Client: A tryptophan sits on one of the strands at this site, on a Bacteroidota enzyme of the catechol 2,3-dioxygenase-like lactoylglutathione lyase family. What suits a binder here?

The target sequence is MQLNHINLVVTDVPAAIRLFEHHLGFTCIDNRRDVIAVLTGSNNFVVVLWSSALNKTDHVAYPENFHIGFYQDNKESVLALYEKLKSDQLTFDSEPRKMRNTFGFYFRFDSLLIEISVLPQSPLPD

The starting minibinder, 91 residues long, is GESADERVRELLRQIEESTDIEEQIDILFDLLLILILNISDDSAEFLSEIEKYIDRVGEQGGGIGFQIMFNEMFNYAQRLARRHERRRRRR

Consultant: That tryptophan is target W50, and the site also includes valines, isoleucines and the charged R32 and R33. The binder presents helices 2 and 4 to this surface. All structures and binding effects here come from computation, not experiment. We compare each mutant with the parent sequence, the best design up to that point.

Client: What do I25->L and M73->Y do to the binder?

Consultant: They bring a large predicted loss. In the parent sequence, I25 on helix 2 grazes target R32, and M73 on helix 4 rests on target I36. The mutant has no reliable modelled placement, so the cause is unclear.

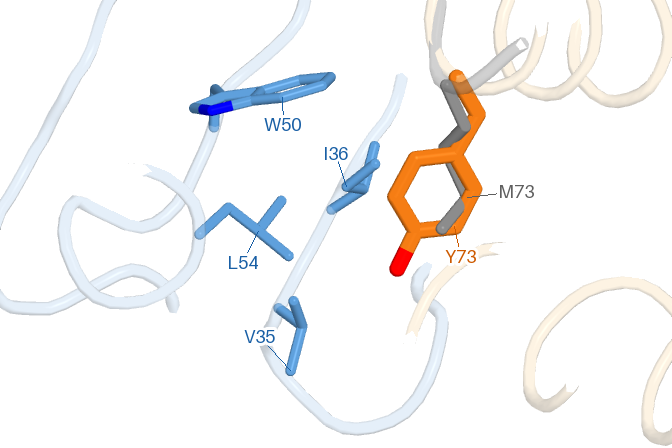
M73->Y near target I36 and W50, with the old side chain gray, the new one orange and target residues blue. Here and below, any dashes link polar atoms that lie close in one sampled model; the description keeps to bonds found in a majority of the models.

Client: How about F29->L, G65->D and E72->M?

Consultant: The set is predicted to be tolerated, with little change. On helix 2, L29 keeps target R32 and R33 but misses V35, and binder D26 loses its salt bridge to R32. On helix 4, M72 adds target N7 to V48, while D65 fits closer but puts a negative charge beside target D30. These effects may cancel.

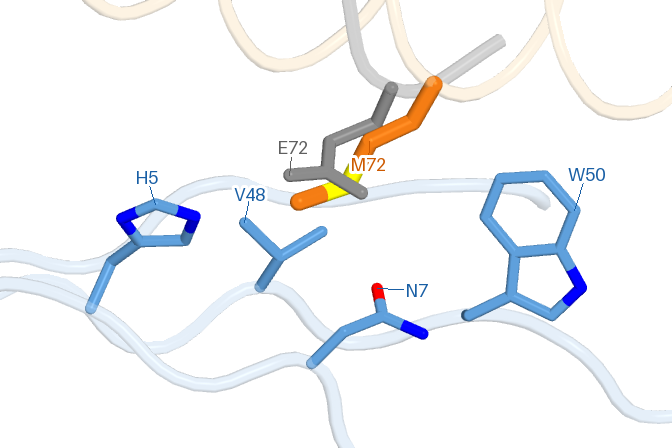
E72->M with target N7 and V48.

Client: And Y76->F, on helix 4?

Consultant: No real change is predicted. The ring still lies against target W50, while the hydrogen bond to target N55 goes with the hydroxyl. That bond appears dispensable.

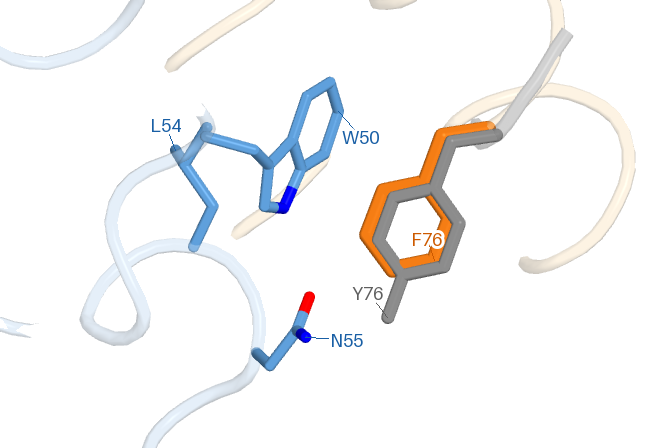
Y76->F with target W50 and N55.

Client: What about E22->Q with I36->L, both on helix 2?

Consultant: This pair is expected to hurt. Binder I36 touches target W50 and L54, but leucine, branching differently, reaches only W50. Q22 also gives up a faint contact with target R32, so either mutation could be responsible.

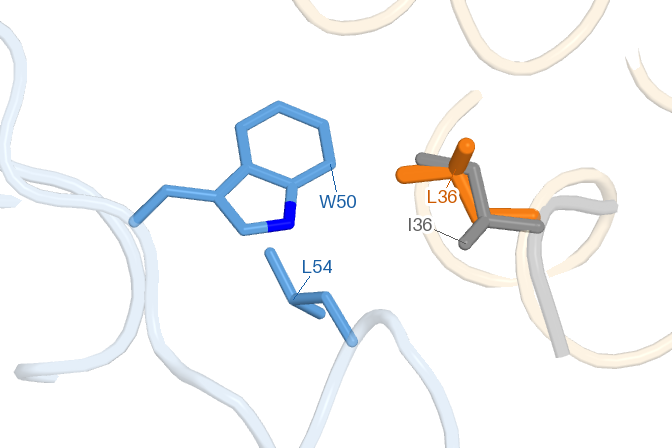
I36->L with target W50 and L54.

Client: Suppose we combine I25->M, D30->M and E72->K.

Consultant: The predicted effect is neutral. M30 trades a salt bridge with target R33 for simple packing. Perhaps in compensation, M25 settles against target R32, and K72 hydrogen-bonds to target H5 while staying on V48.

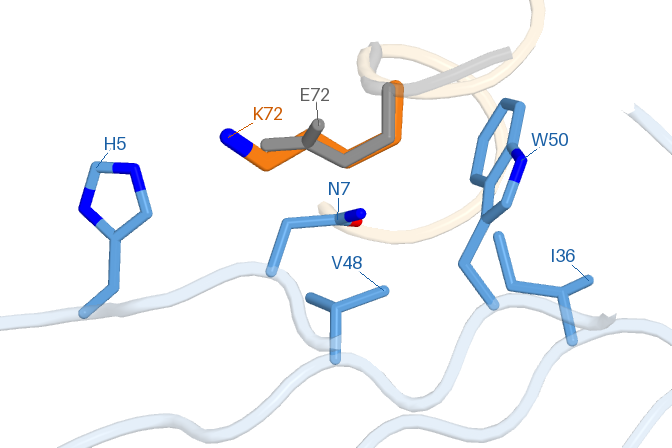
E72->K with target H5 and V48.

Client: What happens with F29->E, M69->V and Y76->A?

Consultant: They are predicted to be damaging, and the complex cannot be modelled with confidence. The mutant removes the rings that cover target V35 and W50, and shortens helix 4's M69, which spans target D30, R32, I36 and V38. Lost hydrophobic surface is a plausible cause.

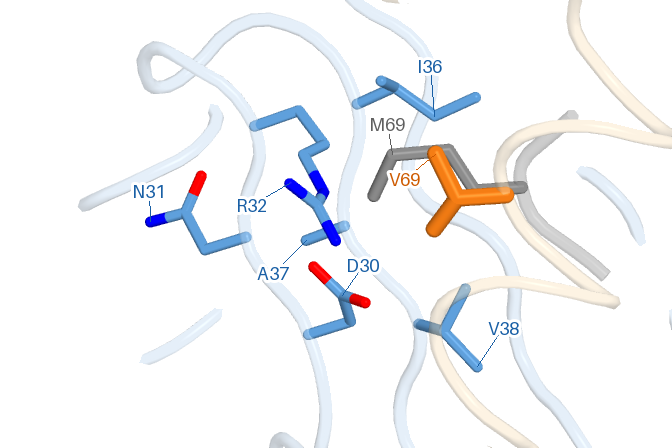
M69->V with target D30, R32, I36 and V38.

Client: And I25->E with Y76->W?

Consultant: Both together are predicted to be tolerated, without gain. E25 forms a salt bridge to target R32 as binder D26 loses its own. W76 stays on target W50 without the bond to N55, and binder I36 leaves target L54.

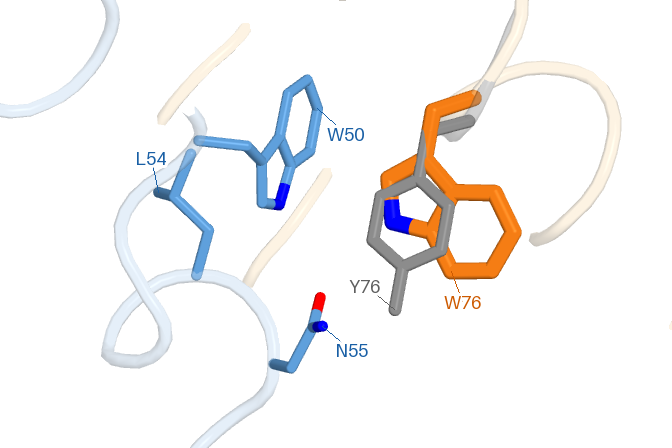
Y76->W with target W50 and N55.

Client: How does G65->I with E72->N fare?

Consultant: It gives a predicted loss. I65 presses on target I29 and V38, and N72 leaves target V48 for W50 and a hydrogen bond to N7. Binder I68 and M69 both lose target V38, so the bulkier I65 may displace its neighbours, though N72 could share the blame.

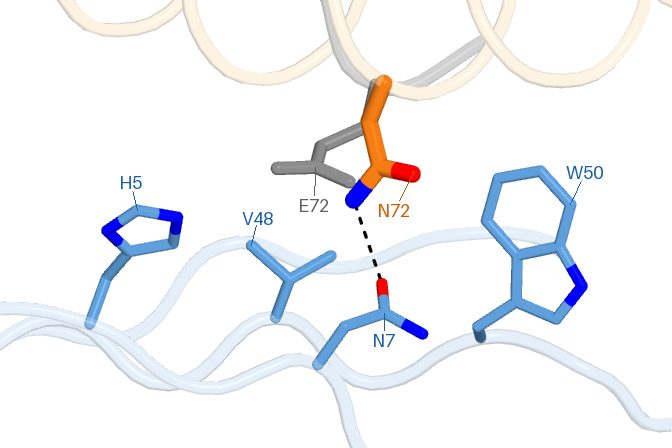
E72->N with target N7, V48 and W50.

Client: What about E72->L?

Consultant: That is expected to help, and it joins the parent sequence. Both side chains contact target V48, so the difference is probably chemical: leucine covers a hydrophobic valine without the cost of stripping water from a carboxylate.

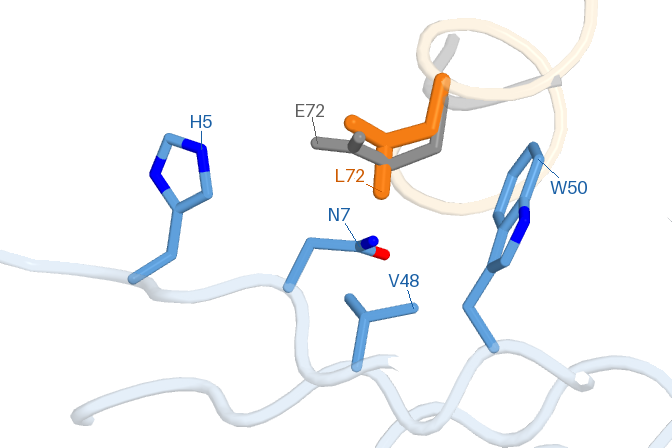
E72->L with target V48 and W50.

Client: What comes of L33->Y, G65->A and R87->E?

Consultant: The combination is predicted to be advantageous, and all three carry forward. On helix 2, Y33 sits firmly on target V35 and L54, which leucine only brushes. A65 adds a methyl against target I29 and D30, and binder M73 gains target W50. E87, on helix 4, has no lasting target contact. This mutant alone cannot divide the credit.

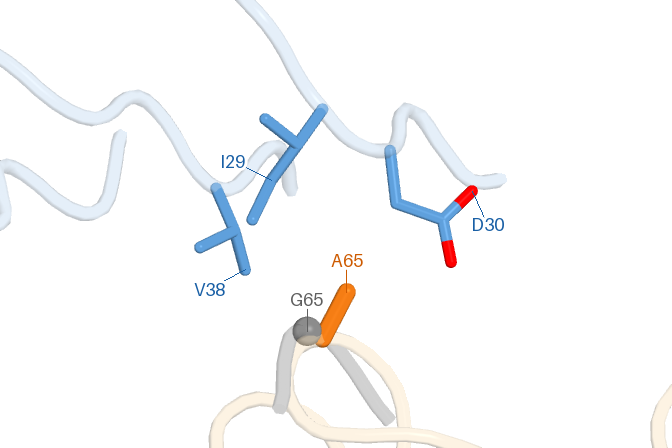
G65->A with target I29, D30 and V38.

Client: And F29->Y?

Consultant: It is expected to hurt. The ring keeps target R32 and R33 but loses V35. The added hydroxyl may shift it away from that nonpolar side chain.

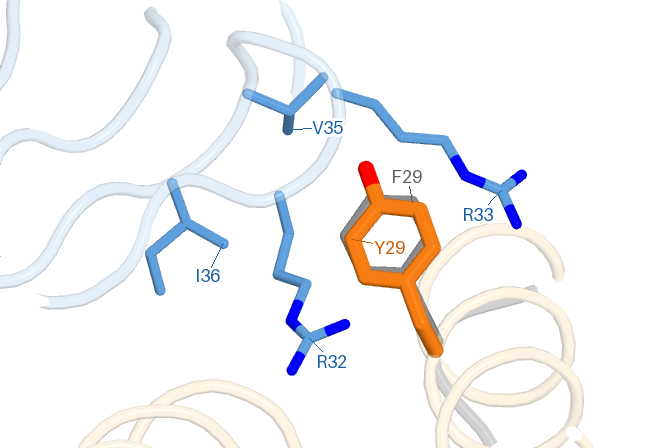
F29->Y with target R32, R33 and V35.

Client: What if E22->W and L37->I accompany F29->Y?

Consultant: The predicted loss is large. Y29 again misses target V35, and W22 finds no stable partner. On helix 2, I37 keeps the backbone hydrogen bond to target K56 but loses leucine's packing against L54 and K56. Helix 4 contacts also rearrange. The added mutations seem to compound the harm.

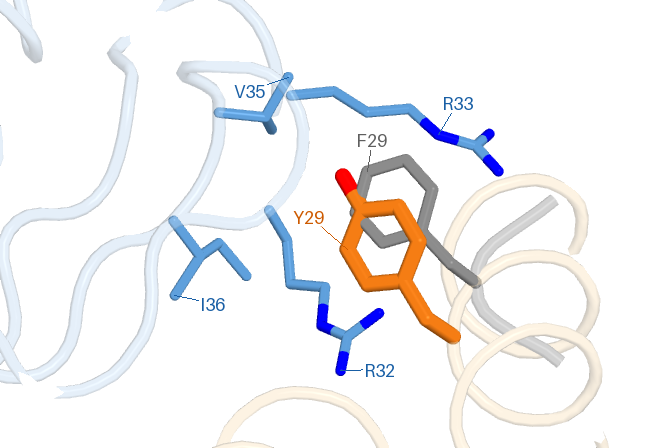
F29->Y with target R32, R33, V35 and I36.

Client: What does Q78->R do?

Consultant: Essentially nothing is predicted to change. Neither side chain at this helix 4 position engages the target consistently, and the parent sequence keeps Q78.

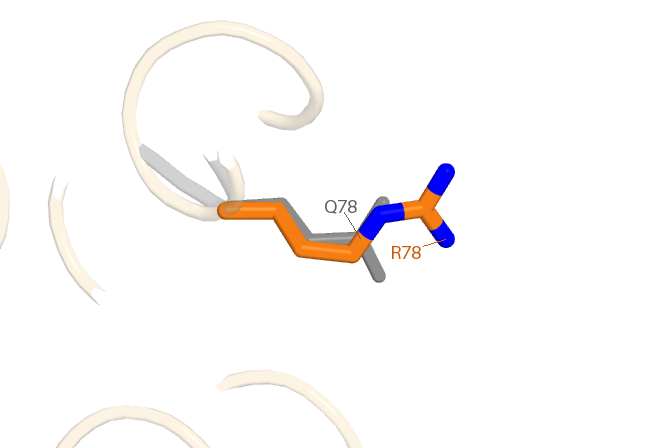
Q78->R, with no target residue near enough to draw.

Client: How about F29->L with I68->D?

Consultant: That is predicted to be severely damaging, leaving no trustworthy model of the complex. Binder I68, on helix 4, covers target V38 and V46, a poor place for a charge. Since L29 appears in an earlier tolerated mutant, aspartate is the likelier culprit.

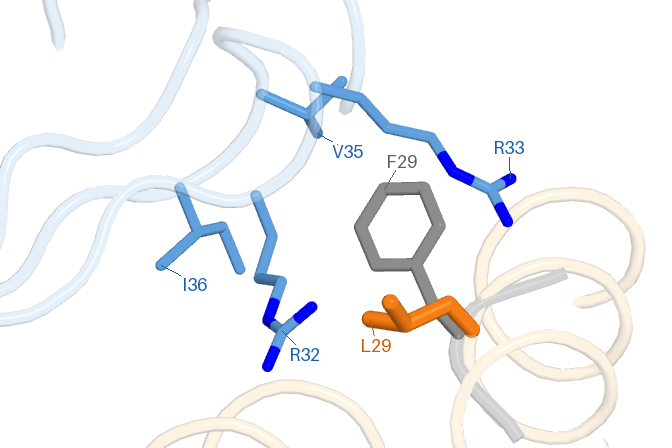
F29->L with target R32, R33 and V35.

Client: And F29->M, D30->G and I68->L?

Consultant: They amount to a predicted loss. M29 exchanges target V35 for target I36, G30 forfeits the salt bridge to target R33, and L68 only skims target V38 and V46. Glycine can also destabilize a helix. Any of these could outweigh the new contacts, such as binder M73 on target L54.

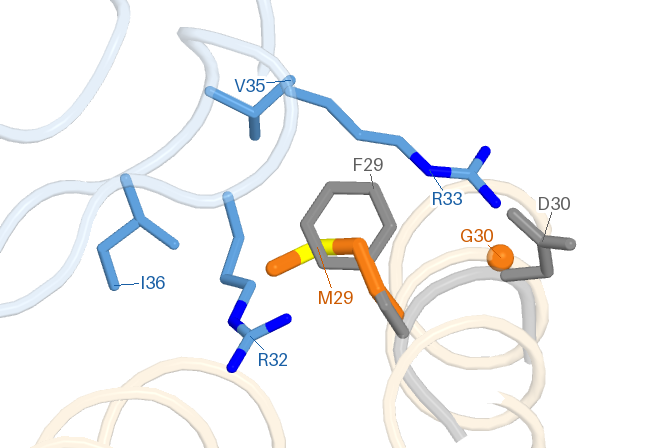
F29->M and D30->G with target R32, R33, V35 and I36.

Client: What about F29->K?

Consultant: It is expected to hurt badly, and no dependable bound arrangement emerges. Lysine removes the ring lying on target R32, R33 and V35, and its positive charge is probably repelled by those arginines.

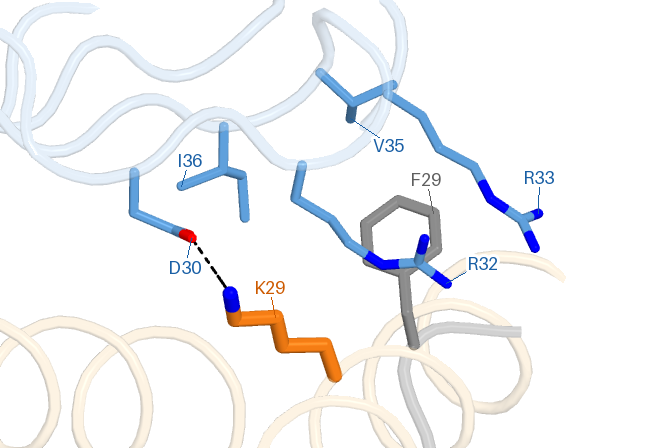
F29->K with target R32, R33 and V35.

Client: And Y33->L?

Consultant: Going back to leucine is a large predicted loss. It retains target V35 but not L54. Binder F29 also loses target R33 and V35, and L37 loses its packing against target K56. The tyrosine seems to seat that whole stretch of helix 2, which supports its part in the earlier gain.

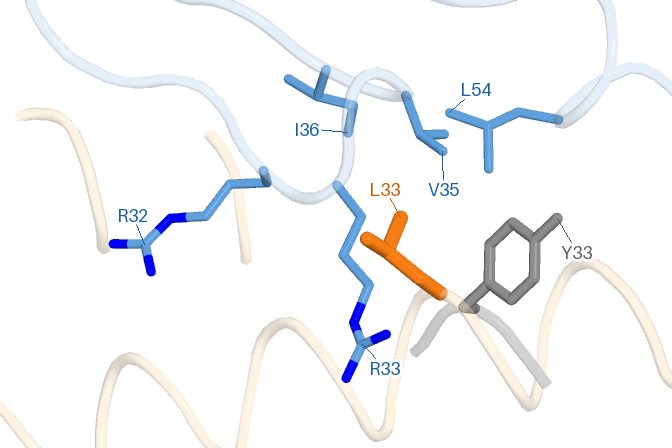
Y33->L with target V35 and L54.

Client: What do D26->Q and L37->R do?

Consultant: They are predicted to be tolerated, leaving things about level. Q26 drops the salt bridge to target R32. R37 gives up target L54, but keeps the packing and backbone bond with K56 and hydrogen-bonds to the backbone of target A53, a possible offset.

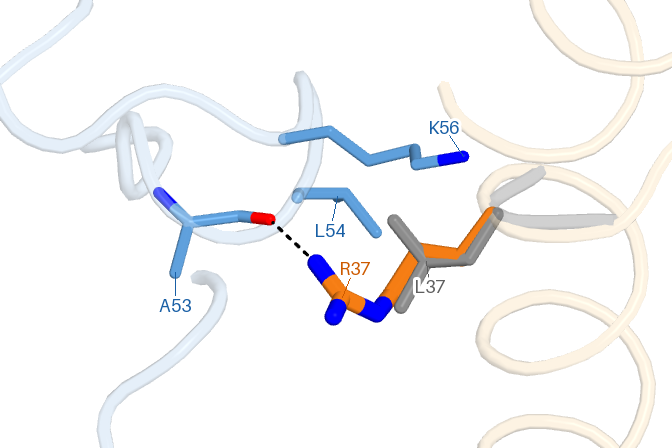
L37->R with target A53, L54 and K56.

Client: And M69->I with Q78->R?

Consultant: That is a predicted gain, and both mutations are kept. R78 still has no steady partner and is neutral alone, which points to I69. It meets target D30, R32, I36 and V38 just as methionine does, while binder M73 loses target W50, so the contacts do not explain the gain. A less flexible side chain may cost less to fix in place.

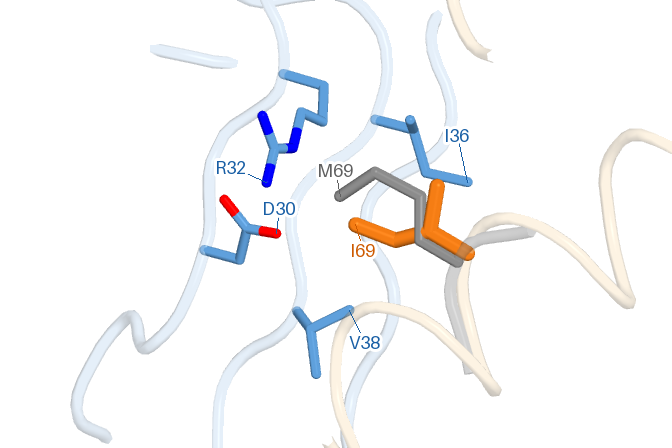
M69->I with target D30, R32, I36 and V38.

Client: Which design is best overall?

Consultant: The one carrying L33->Y, G65->A, M69->I, E72->L, Q78->R and R87->E. It has a large predicted gain over the start and a confidently modelled interface.

Its sequence is GESADERVRELLRQIEESTDIEEQIDILFDLLYILILNISDDSAEFLSEIEKYIDRVGEQGGGIAFQIIFNLMFNYARRLARRHERERRRR

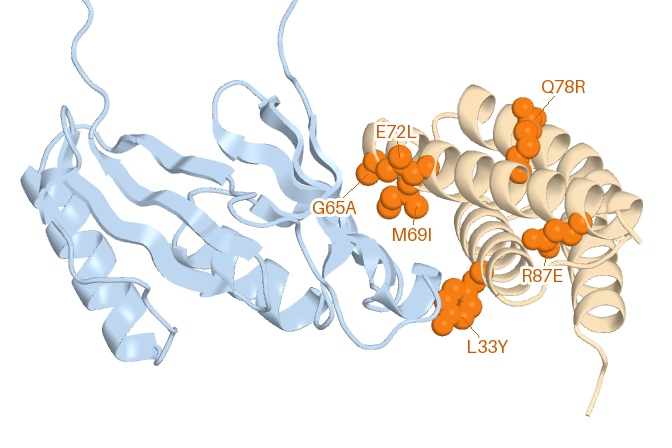
The whole final complex, with the target pale blue, the binder pale orange and side chains that differ from the start as orange spheres.

Client: So what does this target want from a binder?

Consultant: The predictions favor well-fitted, mostly hydrophobic side chains on both helices. On helix 2, the clearest preferences are phenylalanine at 29, against target R32, R33 and V35, and tyrosine at 33, spanning target V35 and L54. Binder I36 and L37 extend the contact to target L54 and K56.

On helix 4, they favor a small alanine at 65, isoleucines at 68 and 69 over target V38, and leucine at 72 on target V48. M73 stays on target I36, and an aromatic ring at 76 covers target W50. The hydroxyl at 76 and the salt bridges from binder D26 and D30 look negotiable.

They argue against lysine or tyrosine at 29 and leucine at 33. Less certainly, because those mutants carry other mutations, they also disfavor a charge at 68, a bulky branched residue at 65, and isoleucine at 37.